Researcher: A histidine sits on a strand among isoleucine, leucine and valine side chains in our target, a winged helix-turn-helix domain-containing protein from Pseudomonas. What does that surface ask of a 68-residue minibinder?

The target sequence is: MNKKKADQTANHNHSPCHSTSAFAQRARILERLREGPADTLSLRCDLSVLMPAPRVLELKQRGFDIETHRISTIDENGTVHHGVALYVLREVAK

The starting binder is: MSLSEKEKEKQLLKEEIEKAEEMEKDFEEIYKEALKNGGEDEKEERKKNYEFFKKLKEKVIKQLKELQ

Backbone model:
Amino acid sequence: MNKKKADQTANHNHSPCHSTSAFAQRARILERLREGPADTLSLRCDLSVLMPAPRVLELKQRGFDIETHRISTIDENGTVHHGVALYVLREVAK
Amino acid sequence: MSLSEKEKEKQLLKEEIEKAEEMEKDFEEIYKEALKNGGEDEKEERKKNYEFFKKLKEKVIKQLKELQ
Repeated sequence: MNKKKADQTANHNHSPCHSTSAFAQRARILERLREGPADTLSLRCDLSVLMPAPRVLELKQRGFDIETHRISTIDENGTVHHGVALYVLREVAK
Repeated sequence: MSLSEKEKEKQLLKEEIEKAEEMEKDFEEIYKEALKNGGEDEKEERKKNYEFFKKLKEKVIKQLKELQ
């Protein structure tokens, strides 16, 4: 018996899962950044993007001018988070 | 929170205020340039960035005051 756990994602009954999911995540991130800066915690929690950094890198590679800053912030429970990525879309002058 | 932890948190907040102030100034300059030369969409997006850092600075200043 050789159960290794290779497959975690299970959206097979909805759409082409891999390219659509990454594309949808990038679209959600880009749309959110047009409303102002967003940190990695909010991208995870509000937009359901588990790994924001790779998605943002992909957006940068596609020509979007996104700056990454590091901030320390205090959450609603009073817990300090250090070195949190904050992403800022500078919005390209077309 | 112990006194030592409280003093560390105050120093962190002071540093964050300084960083937020620098970012506010940078994005204010970018917004002012957009006001001179930009289209309406550019102006609105740069305004949102500037206002974010302004509010971040204000929030951290408030947190520092509440800690004291």

Modeller: We can compare each variant with the current lead, the best design up to that point. Every structure and outcome here is computed, and none comes from an assay.

Researcher: Binder N49, in helix 2, has no reliable contacts because the starting design's placement is uncertain. If I introduce N49Q, does binding go down?

Modeller: Yes, predicted binding drops. The longer amide leaves the pose unresolved, so contacts cannot explain why.

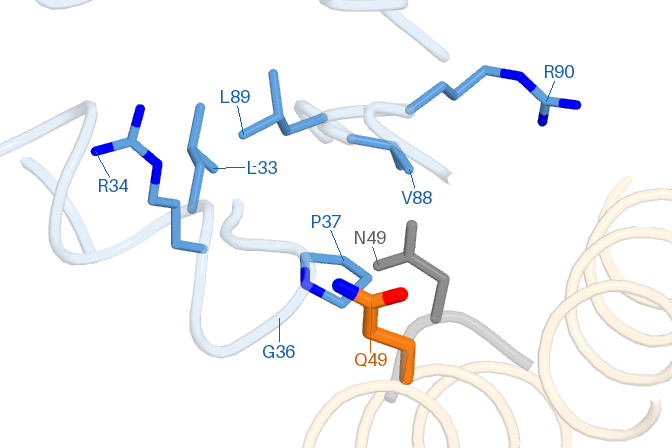
N49Q, with the old side chain gray, the new one orange, and target L33, R34, G36, P37, V88, L89 and R90 blue. Each close-up shows one of several predicted models, with close polar atoms joined by dashes; the text counts only contacts that most of the models share.

Researcher: Binder K48, next door, also lacks a definite partner. Does K48Y bind better or worse than the current lead?

Modeller: Worse, in the prediction. An aromatic ring replaces a positive charge, but the placement remains too doubtful to suggest a cause.

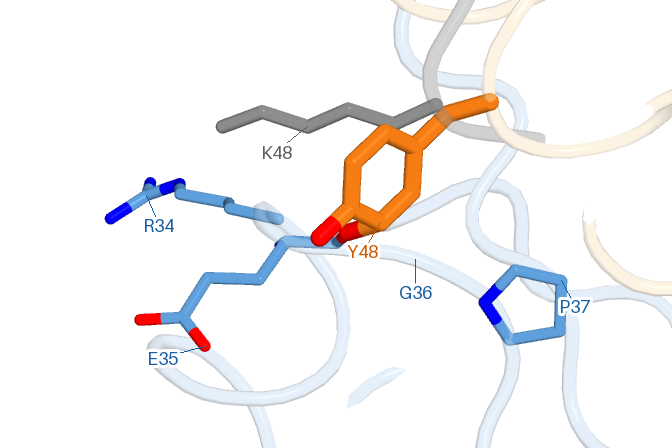
K48Y with target R34, E35, G36 and P37.

Researcher: What would you anticipate from K19W in binder helix 1, where the lysine's contacts are equally unknown?

Modeller: A decline in modelled binding. I cannot assign the tryptophan any dependable contacts either.

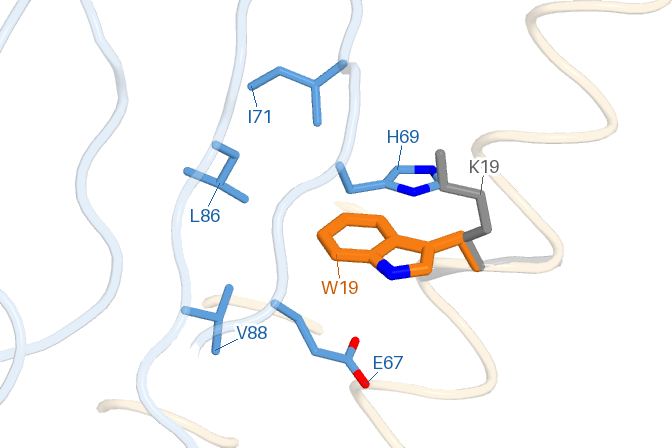
K19W, with the old binder laid onto the new pose, and target E67, H69, I71, L86 and V88.

Researcher: Binder F52, in helix 2, has no established contacts. Does F52P lower binding?

Modeller: Yes, it is predicted to fall. The pose stays uncertain, though proline lacks the backbone NH that a helix needs and may distort this one.

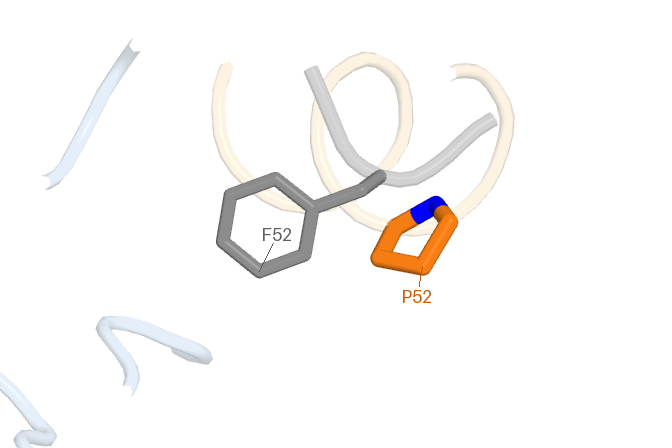
F52P, with the old binder laid onto the new pose and no target residue close enough to draw.

Researcher: Binder L13, in helix 1, has no clear partner either. Would L13V bind better or worse?

Modeller: Worse, by the prediction, again without a trustworthy pose. Valine is shorter and less suited to helices, and either property could matter.

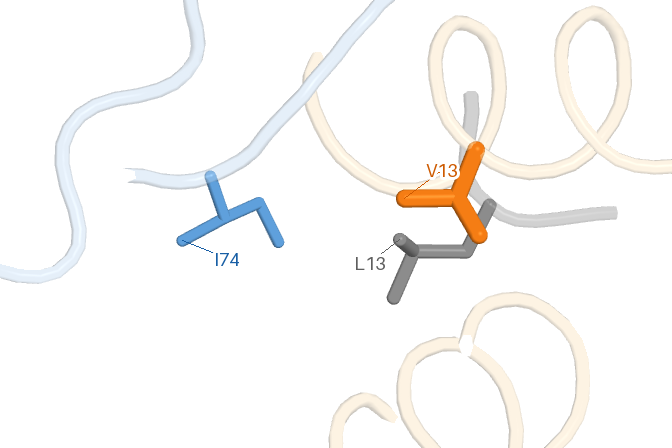
L13V with target I74.

Researcher: And what would you expect from L13W, at that same leucine?

Modeller: A large improvement in predicted binding, making this the current lead. The binder now has a defined pose, with W13 against target S72, I74 and V80. The broad ring probably covers a largely hydrophobic patch that leucine and valine are too small to span.

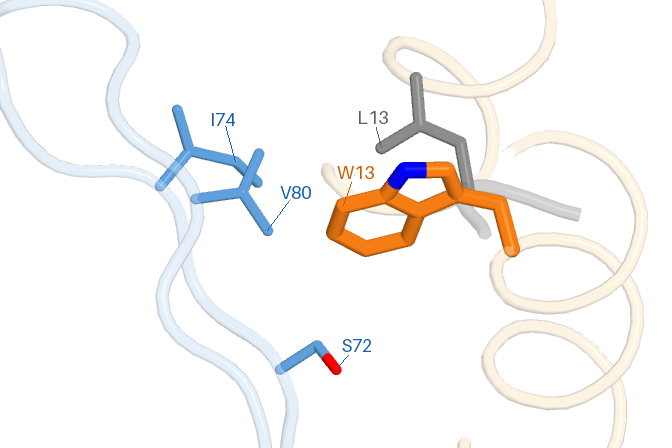
L13W with target S72, I74 and V80.

Researcher: Binder E9, in helix 1, just grazes target V80 and H82. If I introduce E9R, does binding go down?

Modeller: Yes, predicted binding drops sharply. Arginine finds no lasting contact, and binder N49 loses its hydrogen bond to the backbone of target L89. The charge reversal may shift the whole binder, since the local contacts hardly explain so large an effect.

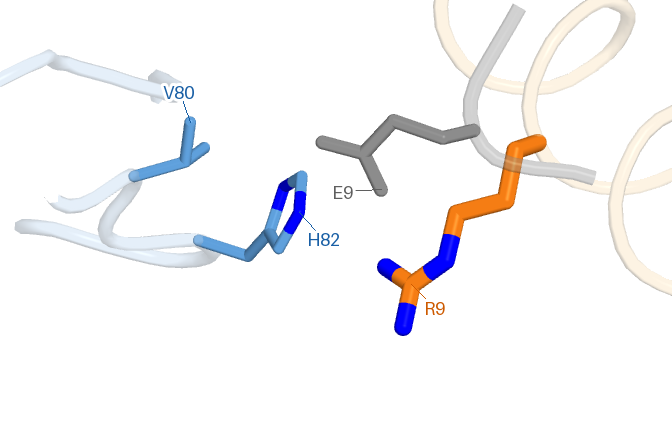
E9R with target V80 and H82.

Researcher: Binder M23, in helix 1, rests against target H69. Is M23Q better or worse than the current lead?

Modeller: Worse; computed binding drops. Glutamine hydrogen-bonds to that histidine, but binder F53 loses contact with target P37. The new bond apparently does not repay the lost packing and the cost of taking an amide out of water.

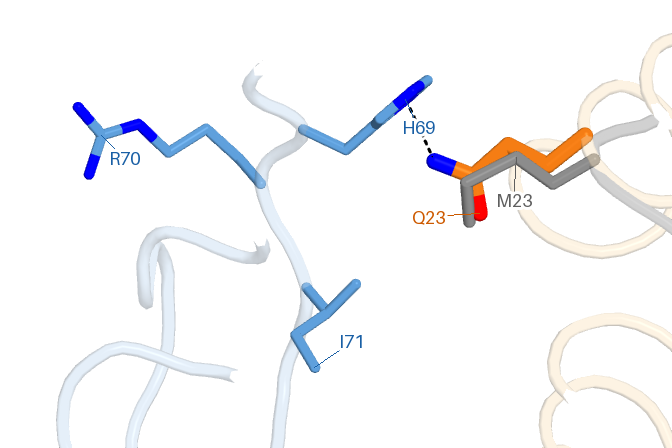
M23Q with target H69, R70 and I71.

Researcher: Binder E45, in helix 2, forms a salt bridge with target R34 and touches target V92. What would you anticipate from E45I?

Modeller: An improvement in predicted binding, so it carries forward. Isoleucine only brushes target L89, which explains little. Perhaps shedding a negative charge near target E91 outweighs losing the salt bridge.

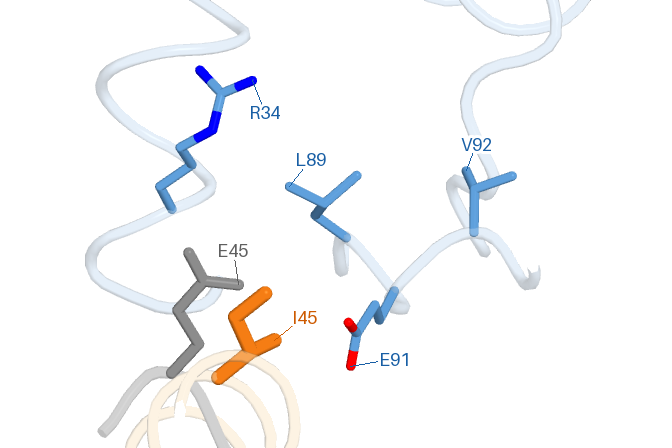
E45I with target R34, L89, E91 and V92.

Researcher: Binder F27, in helix 1, lies against target V88. Does F27Y reduce binding?

Modeller: No, modelled binding goes up, and this becomes the current lead. Tyrosine keeps that contact, adds packing against target H69 and R90, and hydrogen-bonds to target E67 and H69. A ring tipped with a hydroxyl seems to suit this boundary between hydrophobic and polar surface.

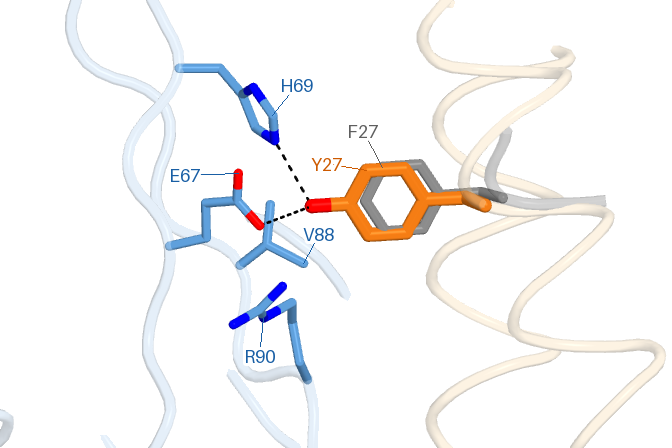
F27Y with target E67, H69, V88 and R90.

Researcher: Binder L56, in helix 2, lightly touches target I71 and S72. Would L56M bind better or worse?

Modeller: Neither; the prediction is about the same, so leucine stays. Methionine settles against target I71, but its greater flexibility may offset the closer fit.

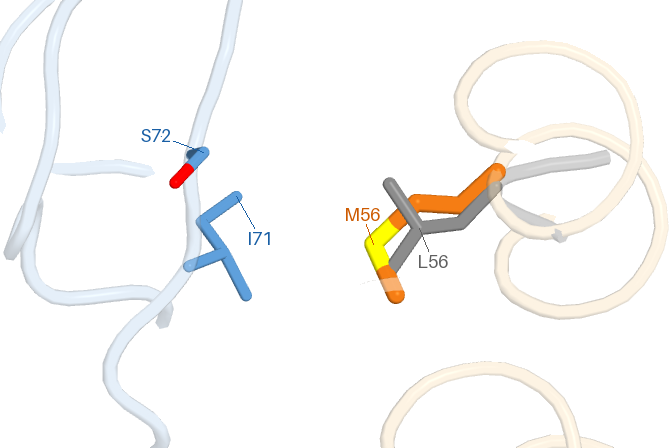
L56M with target I71 and S72.

Researcher: G39, in the binder's loop, makes no persistent target contact. What would G39S do?

Modeller: Essentially nothing to predicted binding, and glycine stays. Serine does not engage the target either. Binder Y27 loses its hydrogen bond to target E67, suggesting that this bond is dispensable.

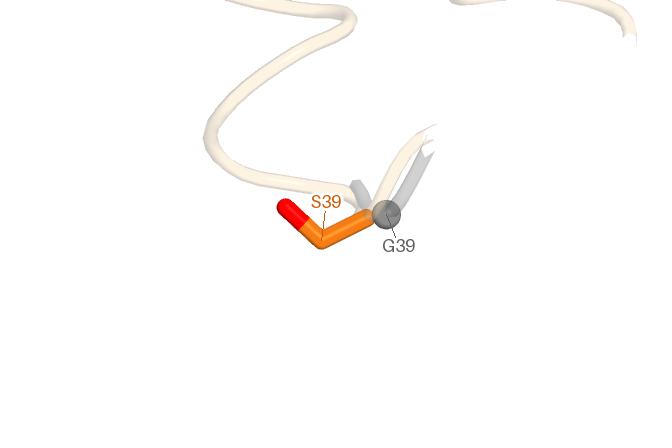
G39S, with no target residue close enough to draw.

Researcher: Binder E16, in helix 1, leans on target S72 and hydrogen-bonds to its side chain and backbone. Does binding go down with E16D?

Modeller: Yes, it drops in the prediction. Aspartate keeps both bonds but loses the packing. Binder Y27 also stops packing against target H69, although binder E9 gains a hydrogen bond to target H82. The shorter side chain may pull the helix out of position to keep its bonds.

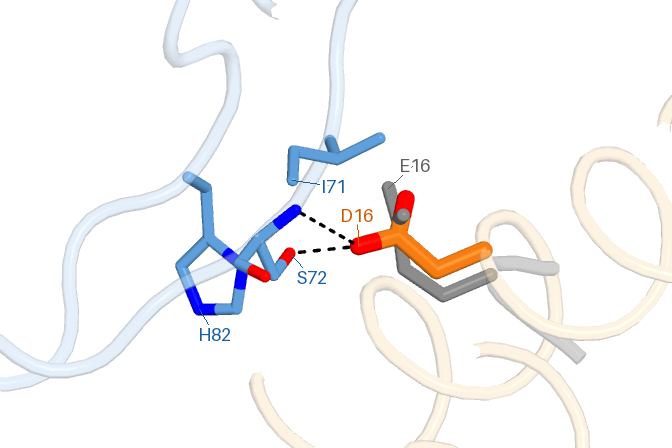
E16D with target I71, S72 and H82.

Researcher: In the current lead's helix 2, I45 now sits against target L89 and V92, while V60 has no regular partner. Are I45Q and V60Y together better or worse?

Modeller: Better; predicted binding improves, and both carry forward. Binder Q45 contacts target R34, L89 and V92 and hydrogen-bonds to the backbone of target L33. Binder Y60 lies against target S72 and bonds to its backbone.

Elsewhere, binder K48 gains a bond to the backbone of target R34, and binder L56 meets target I71. Binder E16 loses its packing and backbone bond at target S72, and binder K19 loses its bond to the backbone of target R70. Helix 2 may be better anchored at both ends, but neither substitution can be credited alone.

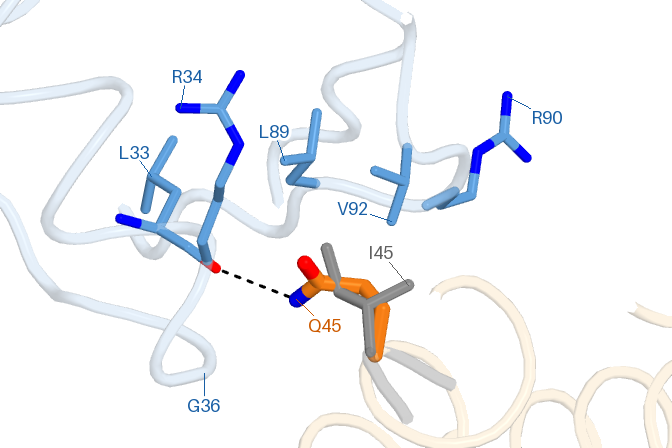
I45Q with target L33, R34, G36, L89, R90 and V92.

Researcher: Binder Y27 now contacts target H69, V88 and R90, with a hydrogen bond to the histidine. What would you anticipate from Y27S?

Modeller: A decline in computed binding. Serine holds no contact, probably because its hydroxyl lacks the ring's reach and packing surface. Other contacts rearrange: binder I30 picks up target R90, for example, while binder W13 loses target I74.

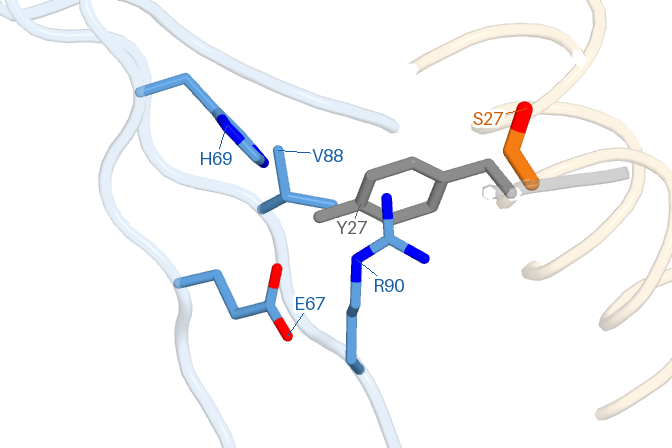
Y27S with target E67, H69, V88 and R90.

Researcher: Binder F53, in helix 2, nestles against target H69, L86 and V88. Does F53W lower binding?

Modeller: No, predicted binding holds steady, and phenylalanine stays. Tryptophan trades target V88 for I71. Binder Y27 regains its bond to target E67, while binder M23 loses target H69, so the changes plausibly cancel.

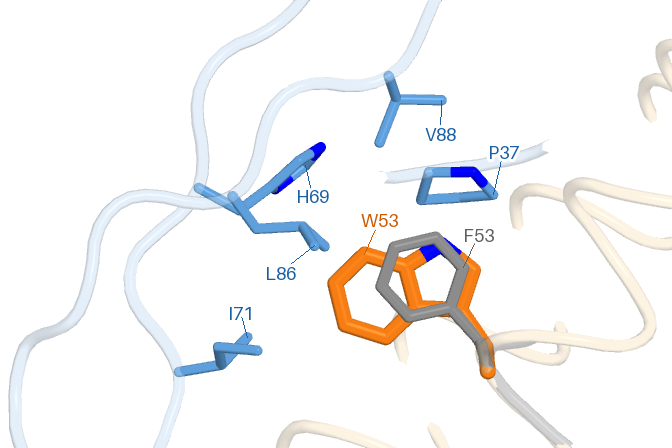
F53W with target P37, H69, I71, L86 and V88.

Researcher: Binder L12, in helix 1, rests on target H82. Is L12Q better or worse than the current lead?

Modeller: Neither; modelled binding is about the same, and leucine stays. Glutamine gives up the contact, which suggests it contributes little.

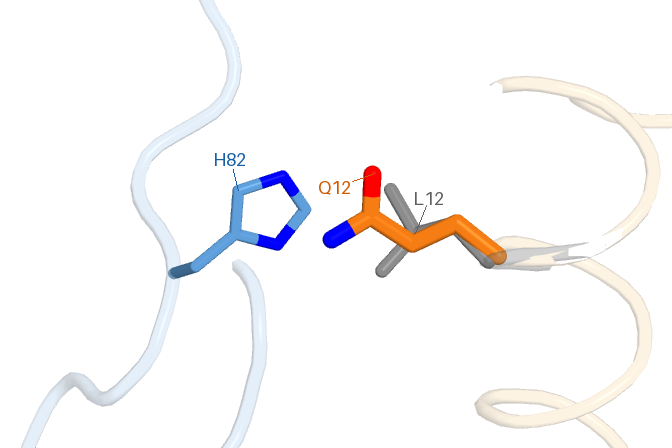
L12Q with target H82.

Researcher: Binder E16 now has just a hydrogen bond to the side chain of target S72. What would you expect from E16L?

Modeller: Essentially no predicted change, so glutamate stays. Leucine skims target S72 and H82. Binder Y60 gains target I74, while binder L12, W13 and F53 lose target H82, S72 and H69, respectively. The charge seems unnecessary here. Aspartate's penalty may reflect geometry, though it arises in a lead without Y60.

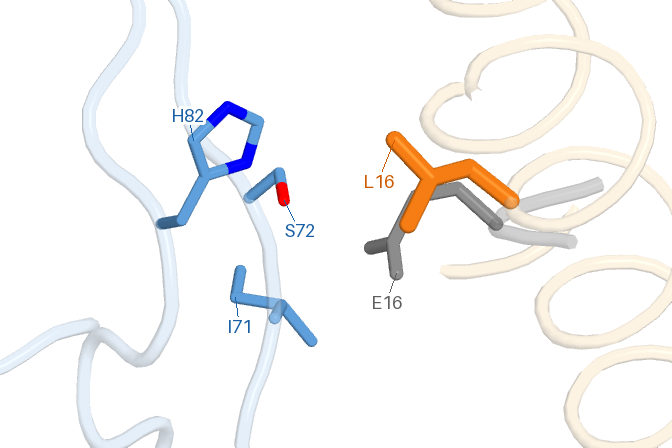
E16L with target I71, S72 and H82.

Researcher: Which design is best overall?

Modeller: The one carrying L13W, F27Y, E45Q and V60Y relative to the start. It has a confidently modelled interface and is predicted to bind far better.

Its sequence is: MSLSEKEKEKQLWKEEIEKAEEMEKDYEEIYKEALKNGGEDEKEQRKKNYEFFKKLKEKYIKQLKELQ

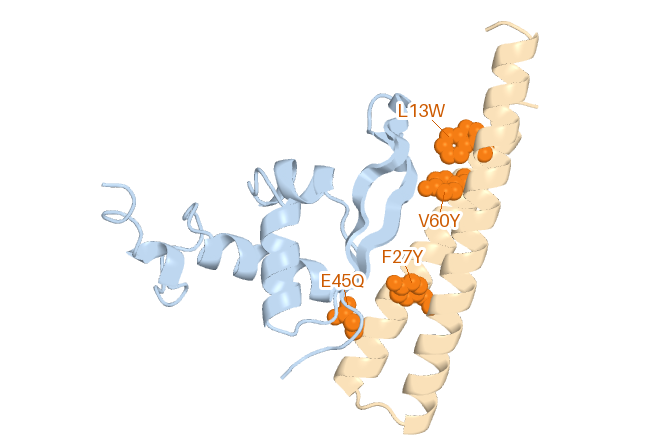
The whole final complex, with the target pale blue, the binder pale orange and side chains that differ from the start as orange spheres.

Researcher: So what does this target want from a binder?

Modeller: The predictions favor aromatic side chains along its strands. The clearest cases are tryptophan at binder position 13, covering target S72, I74 and V80, and tyrosine at 27, which packs against target H69, V88 and R90 and bonds to the histidine. Methionine is preferred to glutamine at binder position 23, beside that same histidine.

On helix 2, they favor Q45 and Y60 as a pair, both reaching the target's backbone, and isoleucine's advantage over glutamate also points to a neutral residue at 45. Between them, binder N49 bonds to the backbone of target L89, binder K48 forms a salt bridge with target E35, and binder F52, F53 and L56 cover target P37, I71, L86 and V88. The roles of N49, K48 and F52 rest mainly on the final model, since their variants have uncertain poses.

The predictions tolerate glutamine at binder position 12, leucine at 16, serine at 39, tryptophan at 53 and methionine at 56. They favor avoiding small side chains at 13 and 27, aspartate at 16, proline at 52 and, especially, arginine at 9.